Interviewer: The target is a CHAD domain-containing protein from Desulfovibrionaceae: MLAWLRKKWRHLADKRHLAREIHPETFRTMAAELAELAEVASKVRPEEQAFLLKARRIRREMQELGRMAARPEFRMLPSQKRLELRESLLSSREQLLKTLYDAPVVTTTRQ

The starting antibody Fv, numbered sequentially along each chain, is: VH: QVQLVQSGAEVKKPGASVKVSCKAFGYISIFTSIHWVRQAPGQGLEWVGWINPNTGRTNYAQKFQGRVTMTRDTSISTAYMELSRLRSDDTAVYYCARDNFRNYAKDIWGQGTMVTVSS VL: DIQMTQSPSSVSASVGDRVTIACRASESIIYFINWYQQRPGKAPQLLIYAASNLQSGVPSRFSGSGSGTDFTLTINSLQPEDFATYYCQQSYTSPLTFGGGTKLEIK

Modelled complex:
Amino acid sequence: MLAWLRKKWRHLADKRHLAREIHPETFRTMAAELAELAEVASKVRPEEQAFLLKARRIRREMQELGRMAARPEFRMLPSQKRLELRESLLSSREQLLKTLYDAPVVTTTRQ
Amino acid sequence: QVQLVQSGAEVKKPGASVKVSCKAFGYISIFTSIHWVRQAPGQGLEWVGWINPNTGRTNYAQKFQGRVTMTRDTSISTAYMELSRLRSDDTAVYYCARDNFRNYAKDIWGQGTMVTVSS
Amino acid sequence: DIQMTQSPSSVSASVGDRVTIACRASESIIYFINWYQQRPGKAPQLLIYAASNLQSGVPSRFSGSGSGTDFTLTINSLQPEDFATYYCQQSYTSPLTFGGGTKLEIK
């Protein structure tokens, strides 16, 4: 009985946390943050053409996601689909941050 | 223009494994999922599963759970599907396809890879 | 799992005809259905996404309609290149499932 109640309570708490993580406003906020991060990265590392192209694509995709998340239809997407999208956003943020810290500054091929 | 190019046809015996590759050329969205869909001769389309090449996460149809493994190599923009313990009814054309996150549709398809399983 | 029942399984028609292909989902998929065309020996190609949206480059004689569980693909004024097999596919939840296909043949 007590173990069953603890399991049920944790399940309900997980559902509330999940609802916040996949709320349309959370996606709009994450998209705006990633777009800003990509823009900053372009200014800090201007010498890497492949990185600049990736950053430009990220900004464009984040703008499109922001528009999609603002539509009422977004809430009709299955929770699993929204979780998959969130996972992709988090992975992309991590990759962008790693690229910022690990970007090579060697310019011998530029000449 | 994005293209998906798959590895060549394979002939295998029952009990063997096959690994099909799917290389992406051109612009790749960070939200792209690569889906695998098969079609037995004269039959319809059957979904096998997907891999997110950005995260490495996978989702397999229950029918293939335990026999299929999807992987990727991000350095060469390539996804893989490996199917083990092959049977004659695994004979099919195997397609990879890009699933666009905005419409959840497979808007770009590879050319297909014929896998023939025969004694 | 969501089953997609596609009908008819085949249809014979002439160039210039109007053809309607139906697809029914075993439970509501809202509007998350896609339509694909497959010519013999070729990979499928996307025609319609999200029930009614025409993919870029697809002729306007193709249209899709429906919501919930009942969907249709309509081809107006058939052309010689339209003789192919057509599949619906739900994109609402895993496992993603296809209809059985409709083969469109020359009468």
């Amino acid at each position: 009985m007590l173990a069953w109640l603890r399991k049920k309570w944790r399940h309900l708490a997980d559902k509330r946390h999940l609802a916040r993580e996949i709320h349309p406003e959370t996606f709009r906020t994450m998209a705006a943050e990633l777009a800003e991060l990509a823009e900053v990265a372009s200014k800090v590392r201007p010498e890497e053409q492949a990185f600049l192209l990736k950053a430009r694509r990220i900004r464009r995709e984040m703008q499109e996601l922001g528009r999609m998340a603002a539509r009422p239809e977004f809430r009709m997407l299955p929770s699993q689909k929204r979780l998959e999208l969130r996972e992709s956003l988090l992975s992309s943020r991590e990759q962008l941050l790693k690229t910022l810290y690990d970007a090579p500054v060697v310019t011998t091929t530029r000449q | 223009q994005v293209q998906l190019v798959q590895s060549g046809a394979e002939v295998k015996k029952p009990g063997a494994s096959v690994k099909v590759s799917c290389k992406a050329f051109g612009y790749i969205s960070i939200f792209t999922s690569i889906h695998w869909v098969r079609q037995a001769p004269g039959q319809g389309l059957e979904w096998v599963g997907w891999i997110n090449p950005n995260t490495g996460r996978t989702n397999y149809a229950q029918k293939f759970q335990g026999r299929v493994t999807m992987t990727r190599d991000t350095s060469i923009s390539t996804a893989y599907m490996e199917l083990s313990r092959l049977r004659s009814d695994d004979t099919a054309v195997y397609y990879c396809a890009r699933d666009n996150f905005r419409n959840y549709a497979k808007d770009i398809w590879g050319q297909g890879t014929m896998v023939t399983v025969s004694s | 799992d969501i089953q997609m029942t596609q009908s008819p399984s085949s249809v014979s028609a002439s160039v210039g005809d109007r053809v309607t292909i139906a697809c029914r989902a075993s439970e509501s998929i809202i509007y998350f259905i896609n339509w694909y065309q497959q010519r013999p020996g070729k990979a499928p190609q996307l025609l319609i996404y999200a029930a009614s949206n025409l993919q870029s480059g697809v002729p306007s004689r193709f249209s899709g309609s429906g919501s919930g569980t009942d969907f249709t693909l309509t081809i107006n004024s058939l052309q010689p290149e339209d003789f192919a097999t057509y599949y619906c596919q739900q994109s609402y939840t895993s496992p993603l499932t296809f209809g059985g296909g409709t083969k469109l043949e020359i009468k």

Where do they meet?

Designer: On a mostly helical surface. I mark antibody residues heavy or light; unmarked residues are the target's. Heavy F31 and heavy F101 cover a hydrophobic patch including M62, L65, M68, L85 and L89. Polar contacts reach the acidic E61, E64 and E87, while the light chain lies against M76, L77 and P78. All structures and outcomes here come from computation, with no assay behind them.

Interviewer: How does the first candidate, heavy I30S/W50T, fare?

Designer: It scores below the start, which remains the current lead. Heavy S30 in CDR-H1 trades glancing contacts for a backbone hydrogen bond to S88, while heavy T50 in CDR-H2 loses tryptophan's packing against E84. The smaller side chains may cover too little surface.

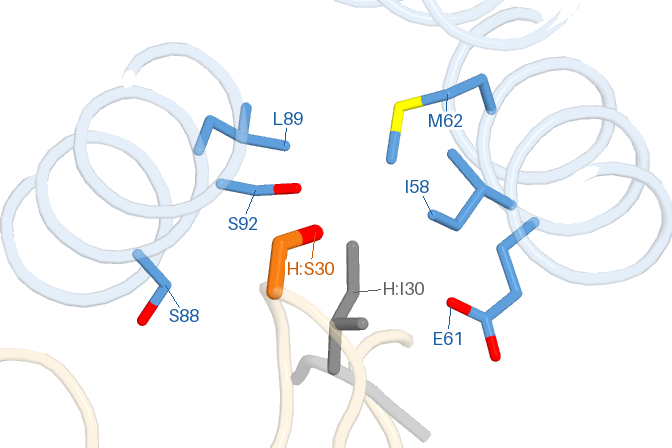
Heavy I30S near S88 and S92, with the old side chain gray, the new one orange and target residues blue. Throughout, dashed lines are the polar contacts of just the one model drawn; only those that persist from model to model count as bonds in the text.

Interviewer: What about heavy S29F with light Y31I?

Designer: Predicted affinity is lower, and the complex cannot be placed reliably. In the current lead, heavy S29 hydrogen-bonds to E61, which a phenylalanine side chain cannot do, and light Y31 rests against E73 and M76.

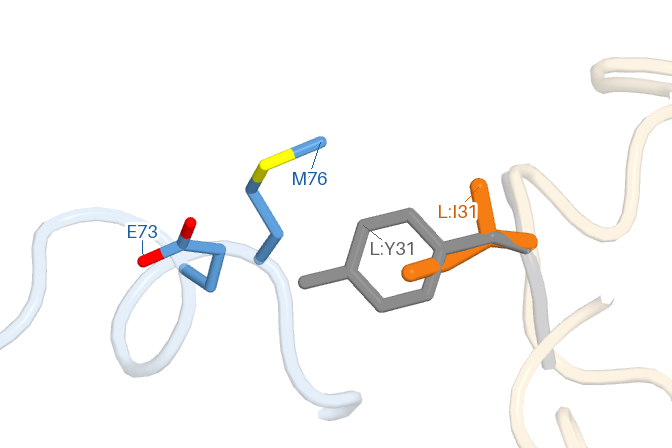
Light Y31I, overlaid on the earlier pose, beside E73 and M76.

Interviewer: And light F32I/L96Y?

Designer: This is a better predicted binder and becomes the current lead. Light Y96 in CDR-L3 hydrogen-bonds to K81, where leucine has no stable contact. Light I32 in CDR-L1 loses most of the packing on L77. The new hydroxyl's bond plausibly outweighs that loss, though the mutations are not separated.

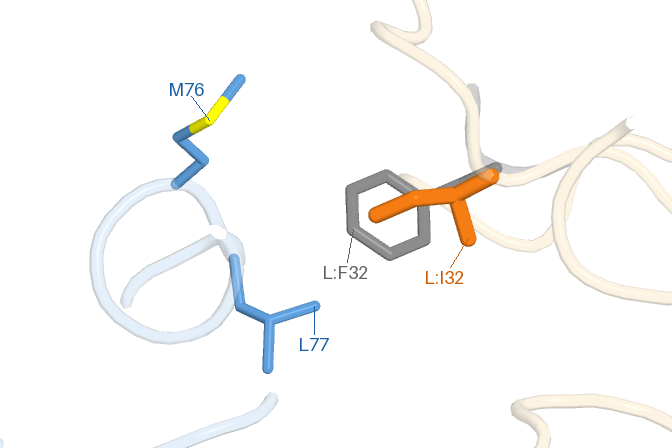
Light F32I beside M76 and L77.

Interviewer: What happens with heavy I30L/R102Q?

Designer: Predicted affinity is far lower. Heavy L30 keeps S92 and exchanges M62 for I58. In CDR-H3, heavy Q102 still touches E64, but neutral glutamine cannot keep arginine's salt bridge, which may be part of the cost.

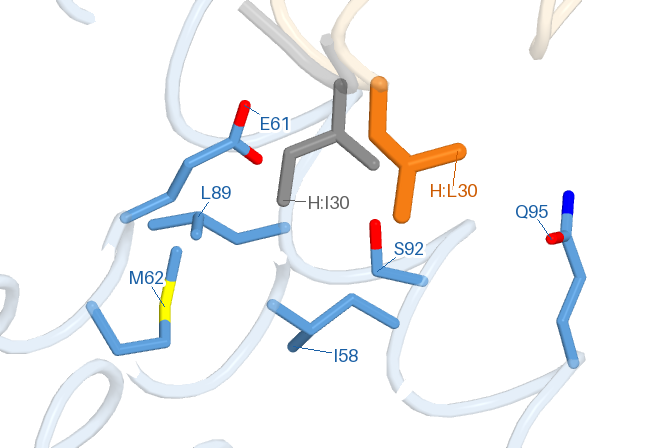
Heavy I30L among I58, M62 and S92.

Interviewer: How about heavy F31I/F101Y?

Designer: It is expected to be a weaker binder. Heavy I31 loses the ring's contacts with M62 and L65. Heavy Y101 keeps M68 but leaves F74, L77, K81 and L85 for E61 and L65. This greasy patch seems to suit the phenylalanine pair better than a shorter side chain and a more polar ring.

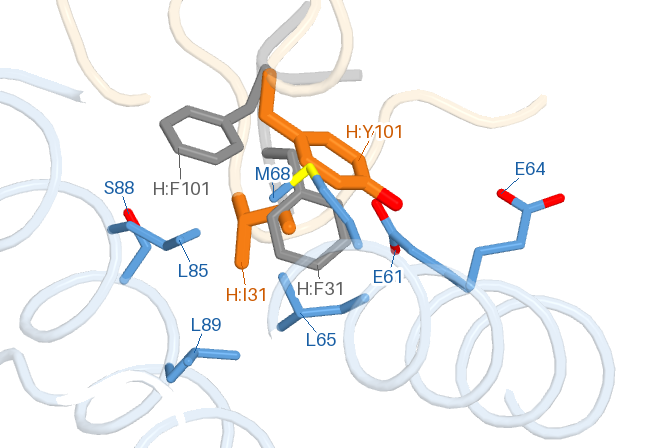
Heavy F31I/F101Y with E61, L65, M68, L85 and L89.

Interviewer: What do two aspartates, heavy I30D/R102D, do?

Designer: They score far below the current lead. Heavy D30 replaces packing on M62 and S92 with a salt bridge to K54 and a hydrogen bond to S92. Heavy D102 loses the E64 salt bridge and only grazes the target. Repulsion from E64 is a plausible contributor.

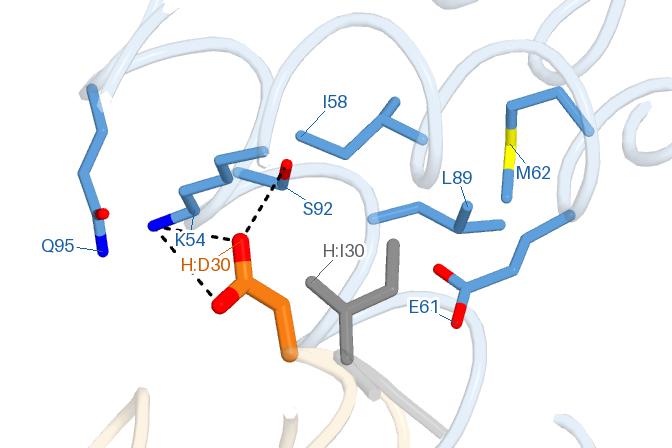
Heavy I30D with K54, M62 and S92.

Interviewer: Where does light Y31R/Y96L land?

Designer: It is a poorer predicted binder. Light Y31's packing and hydrogen bond to E73 disappear, as does light Y96's bond to K81. Neither replacement holds a steady contact, so either tyrosine could account for the drop.

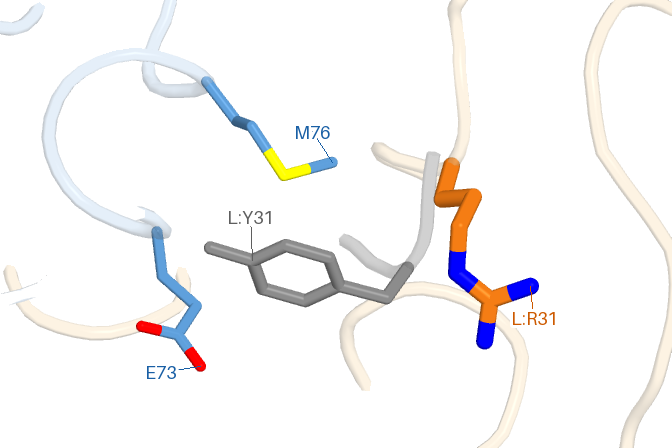
Light Y31R near E73 and M76.

Interviewer: And heavy S29Y with light S91D?

Designer: Predicted affinity is lower. Light D91 forms a salt bridge with K81 in place of a backbone hydrogen bond. However, heavy Y29 loses serine's bond to E61, and nearby heavy Y27 loses its own. A bulky ring may disturb that part of CDR-H1.

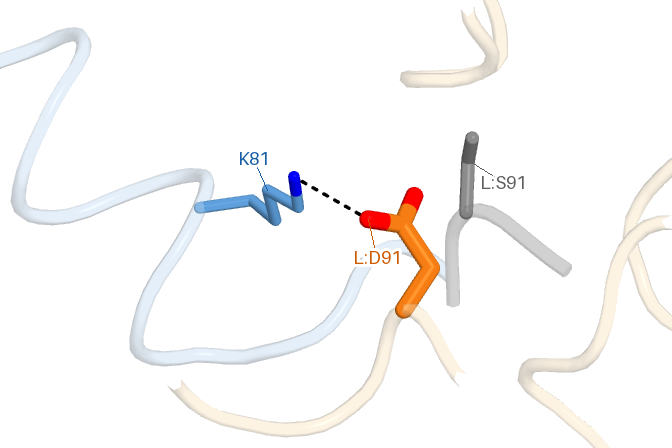
Light S91D beside K81.

Interviewer: What about heavy N52K with light I32F?

Designer: This candidate scores above the current lead and replaces it. Heavy K52 trades asparagine's hydrogen bond to S88 for a salt bridge with E84. The restored light F32 lies against M76, L77 and P78, where isoleucine only brushes L77. Both charge pairing and broader packing could help.

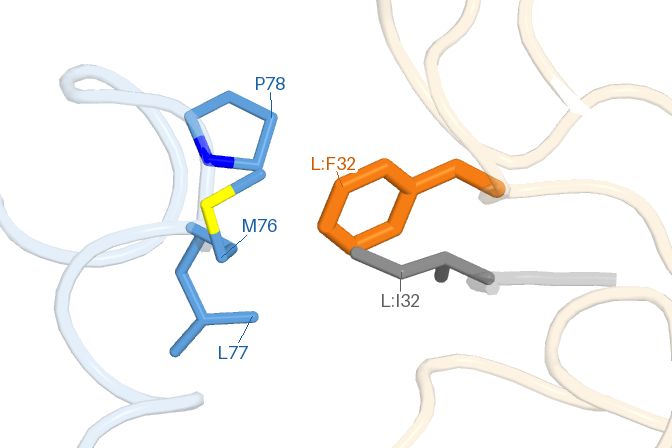
Light I32F with M76, L77 and P78.

Interviewer: How does heavy Y104E with light I30V compare?

Designer: It is expected to bind more weakly. Light V30 preserves the M76 contact. Heavy E104 keeps K81 but loses tyrosine's packing on L77 and brings a negative charge close to E84, which looks like the likelier cause.

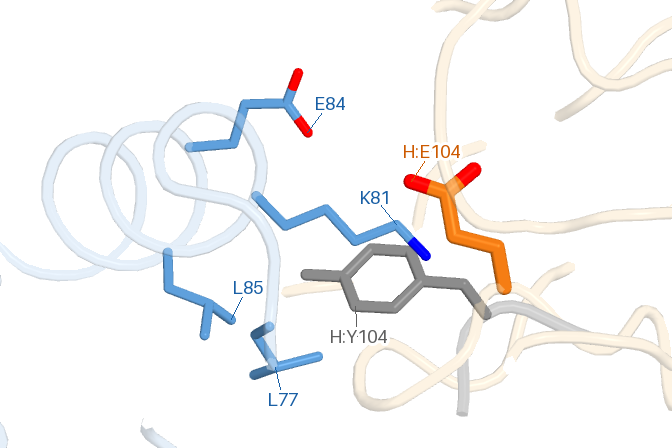
Heavy Y104E among L77, K81 and E84.

Interviewer: And heavy K52S with light I30N?

Designer: Predicted affinity is about the same, so the current lead stays. Heavy S52 gives up the E84 salt bridge, and light N30 retains little contact with M76. Both interactions therefore seem dispensable, hinting that light F32 matters more in the earlier gain.

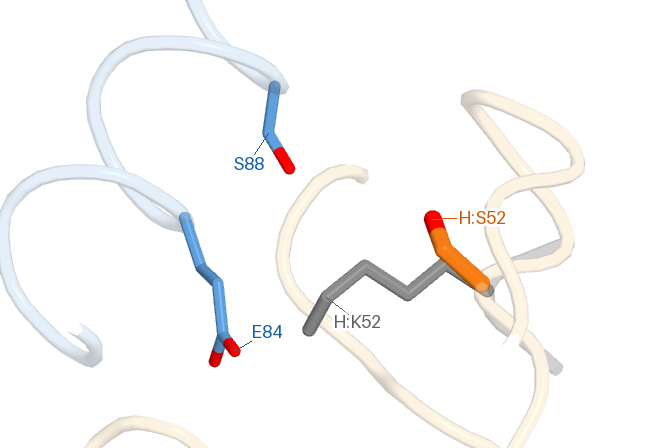
Heavy K52S near E84 and S88.

Interviewer: What comes of heavy S29F/Y104F?

Designer: It is a much poorer predicted binder, with no trustworthy pose. The mutations remove heavy S29's hydroxyl, which bonds to E61, and the hydroxyl of heavy Y104, which sits against L77 and K81. Every candidate with a ring at heavy 29 falls behind, though always alongside another mutation.

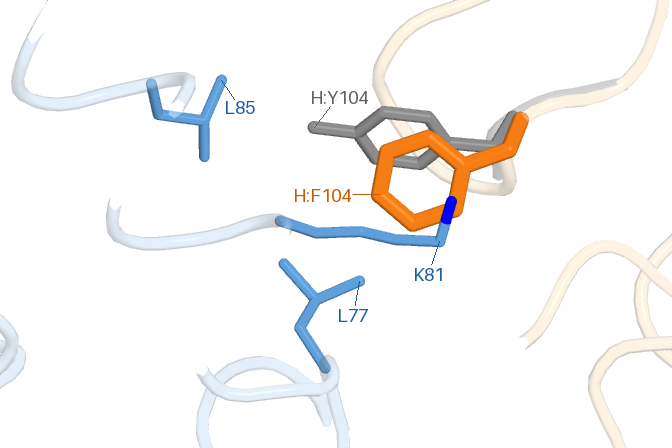
Heavy Y104F, overlaid on the earlier pose, with L77, K81 and L85.

Interviewer: What about heavy N54S with light F32Y?

Designer: That scores far below the current lead. Heavy N54's hydrogen bonds to S88, S92 and Q95 give way to a backbone bond to S91, perhaps because serine lacks the amide's reach. Light Y32 bonds to the L77 backbone but loses M76 and P78.

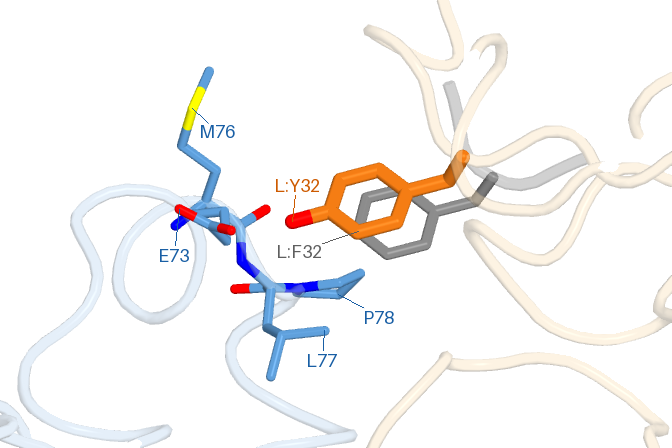
Light F32Y beside M76, L77 and P78.

Interviewer: And two leucines, heavy F31L with light Y31L?

Designer: Predicted affinity is lower. Light L31 still meets M76. Heavy L31 keeps L85 and L89 but loses M62 and S88, suggesting that this position needs a ring's breadth as well as hydrophobicity.

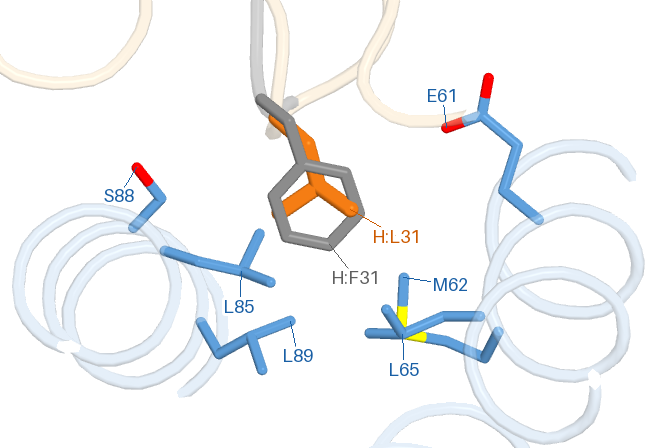
Heavy F31L among M62, L85, S88 and L89.

Interviewer: How does heavy K52L/N54D do?

Designer: It is expected to be a far weaker binder, and its placement is uncertain. Leucine cannot keep the salt bridge to E84, and aspartate's side chain cannot donate hydrogen bonds as asparagine's can near S88 and Q95. A more negative CDR-H2 may also suit E84 and E87 poorly.

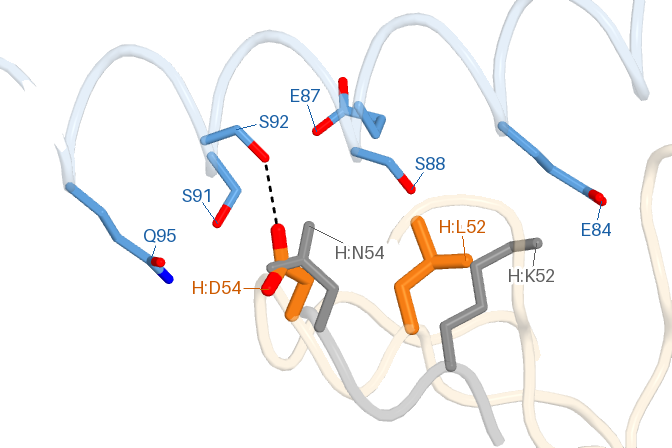
Heavy K52L/N54D with E84, E87, S88 and Q95.

Interviewer: What about heavy T55S/R102Y?

Designer: It scores below the current lead. Heavy Y102 gains packing on M68 and L77 and a bond to the E73 backbone, where arginine in this lead only skims E64 and M68. Yet heavy S55 loses threonine's contact with E87, and heavy N54 loses bonds to S88 and Q95. The CDR-H2 losses may outweigh the gains.

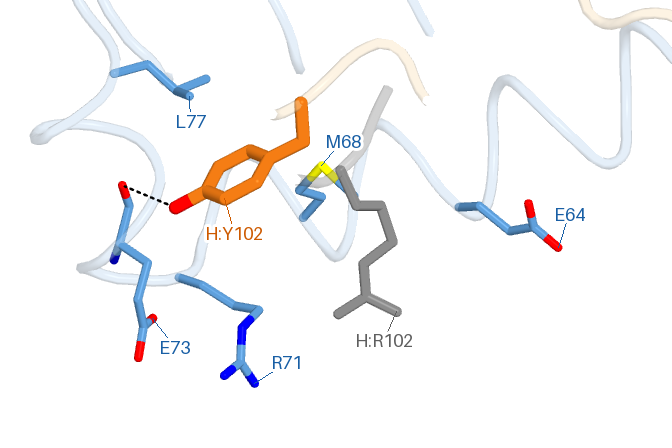
Heavy R102Y with E64, M68, E73 and L77.

Interviewer: And heavy K106L with light I33L?

Designer: Predicted affinity is higher, making this the current lead. Neither position has a stable target contact before or after, so direct contacts do not explain it. Heavy F101 gains L65, and light F32 exchanges M76 for K81, which could reflect a shift in the loops.

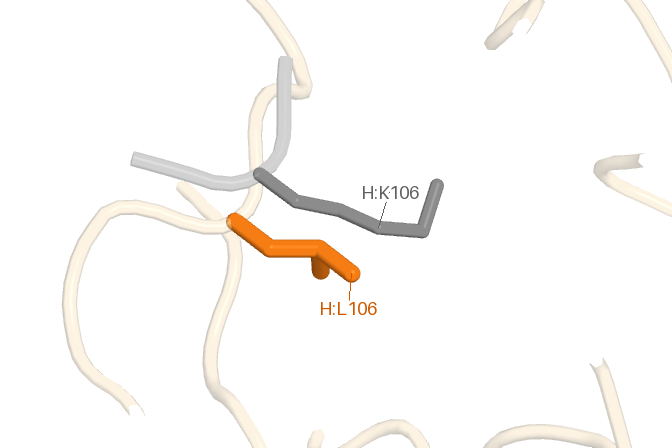
Heavy K106L, with no target residue close enough to show.

Interviewer: How does heavy F31Q with light Y92M fare?

Designer: It is a far poorer predicted binder, without a dependable pose. Polar glutamine probably fits badly where heavy F31 meets M62, L85 and L89, and methionine removes the light Y92 ring that rests on P78.

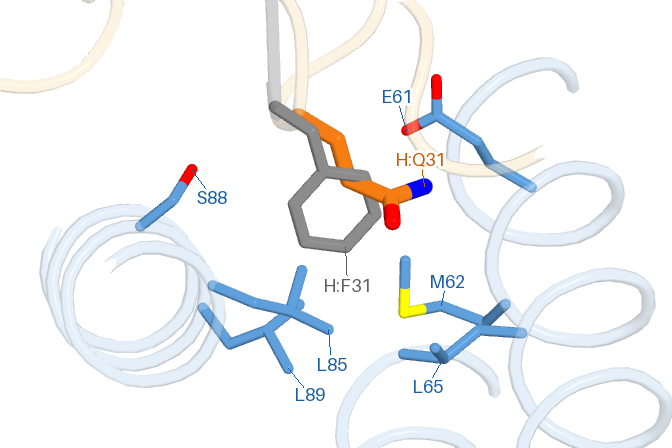
Heavy F31Q with M62, L85 and L89.

Interviewer: Which design comes out on top?

Designer: The one carrying heavy N52K/K106L and light I33L/L96Y. It has a confidently modelled interface and far higher predicted affinity than the start: VH: QVQLVQSGAEVKKPGASVKVSCKAFGYISIFTSIHWVRQAPGQGLEWVGWIKPNTGRTNYAQKFQGRVTMTRDTSISTAYMELSRLRSDDTAVYYCARDNFRNYALDIWGQGTMVTVSS VL: DIQMTQSPSSVSASVGDRVTIACRASESIIYFLNWYQQRPGKAPQLLIYAASNLQSGVPSRFSGSGSGTDFTLTINSLQPEDFATYYCQQSYTSPYTFGGGTKLEIK

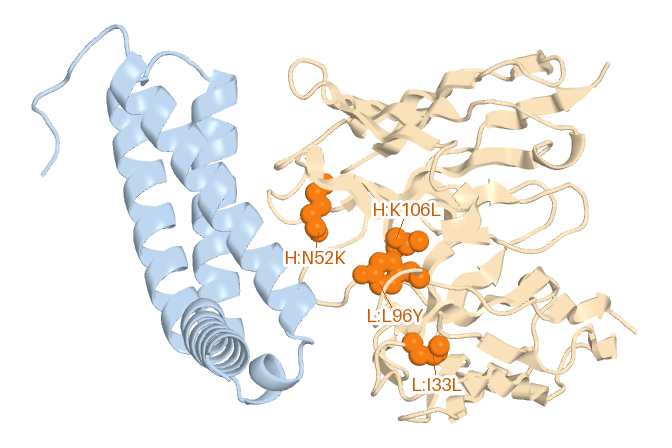
The final complex, with the target pale blue, the binder pale orange and side chains that differ from the start as orange spheres.

Interviewer: So what does this target want from a binder?

Designer: Since the mutations come in pairs, single-position preferences are inferences. The predictions favor phenylalanines at heavy 31 and heavy 101 on the hydrophobic patch. Around L77, P78 and K81 they favor more aromatics: light F32, light Y92, light Y96 and heavy Y104. At the polar edges, they favor a small hydrogen-bonding serine at heavy 29 for E61, asparagine at heavy 54 for S88 and Q95, and arginine at heavy 102 near E64. Isoleucine stays at heavy 30, and the leucine pair at heavy 106 and light 33 appears to help indirectly, while heavy 52 and light 30 seem more tolerant.

The predictions disfavor rings at heavy 29, smaller or polar residues at heavy 31, and acidic side chains near E64, E84 or E87. A new salt bridge or hydrogen bond does not reliably repay the contacts lost elsewhere.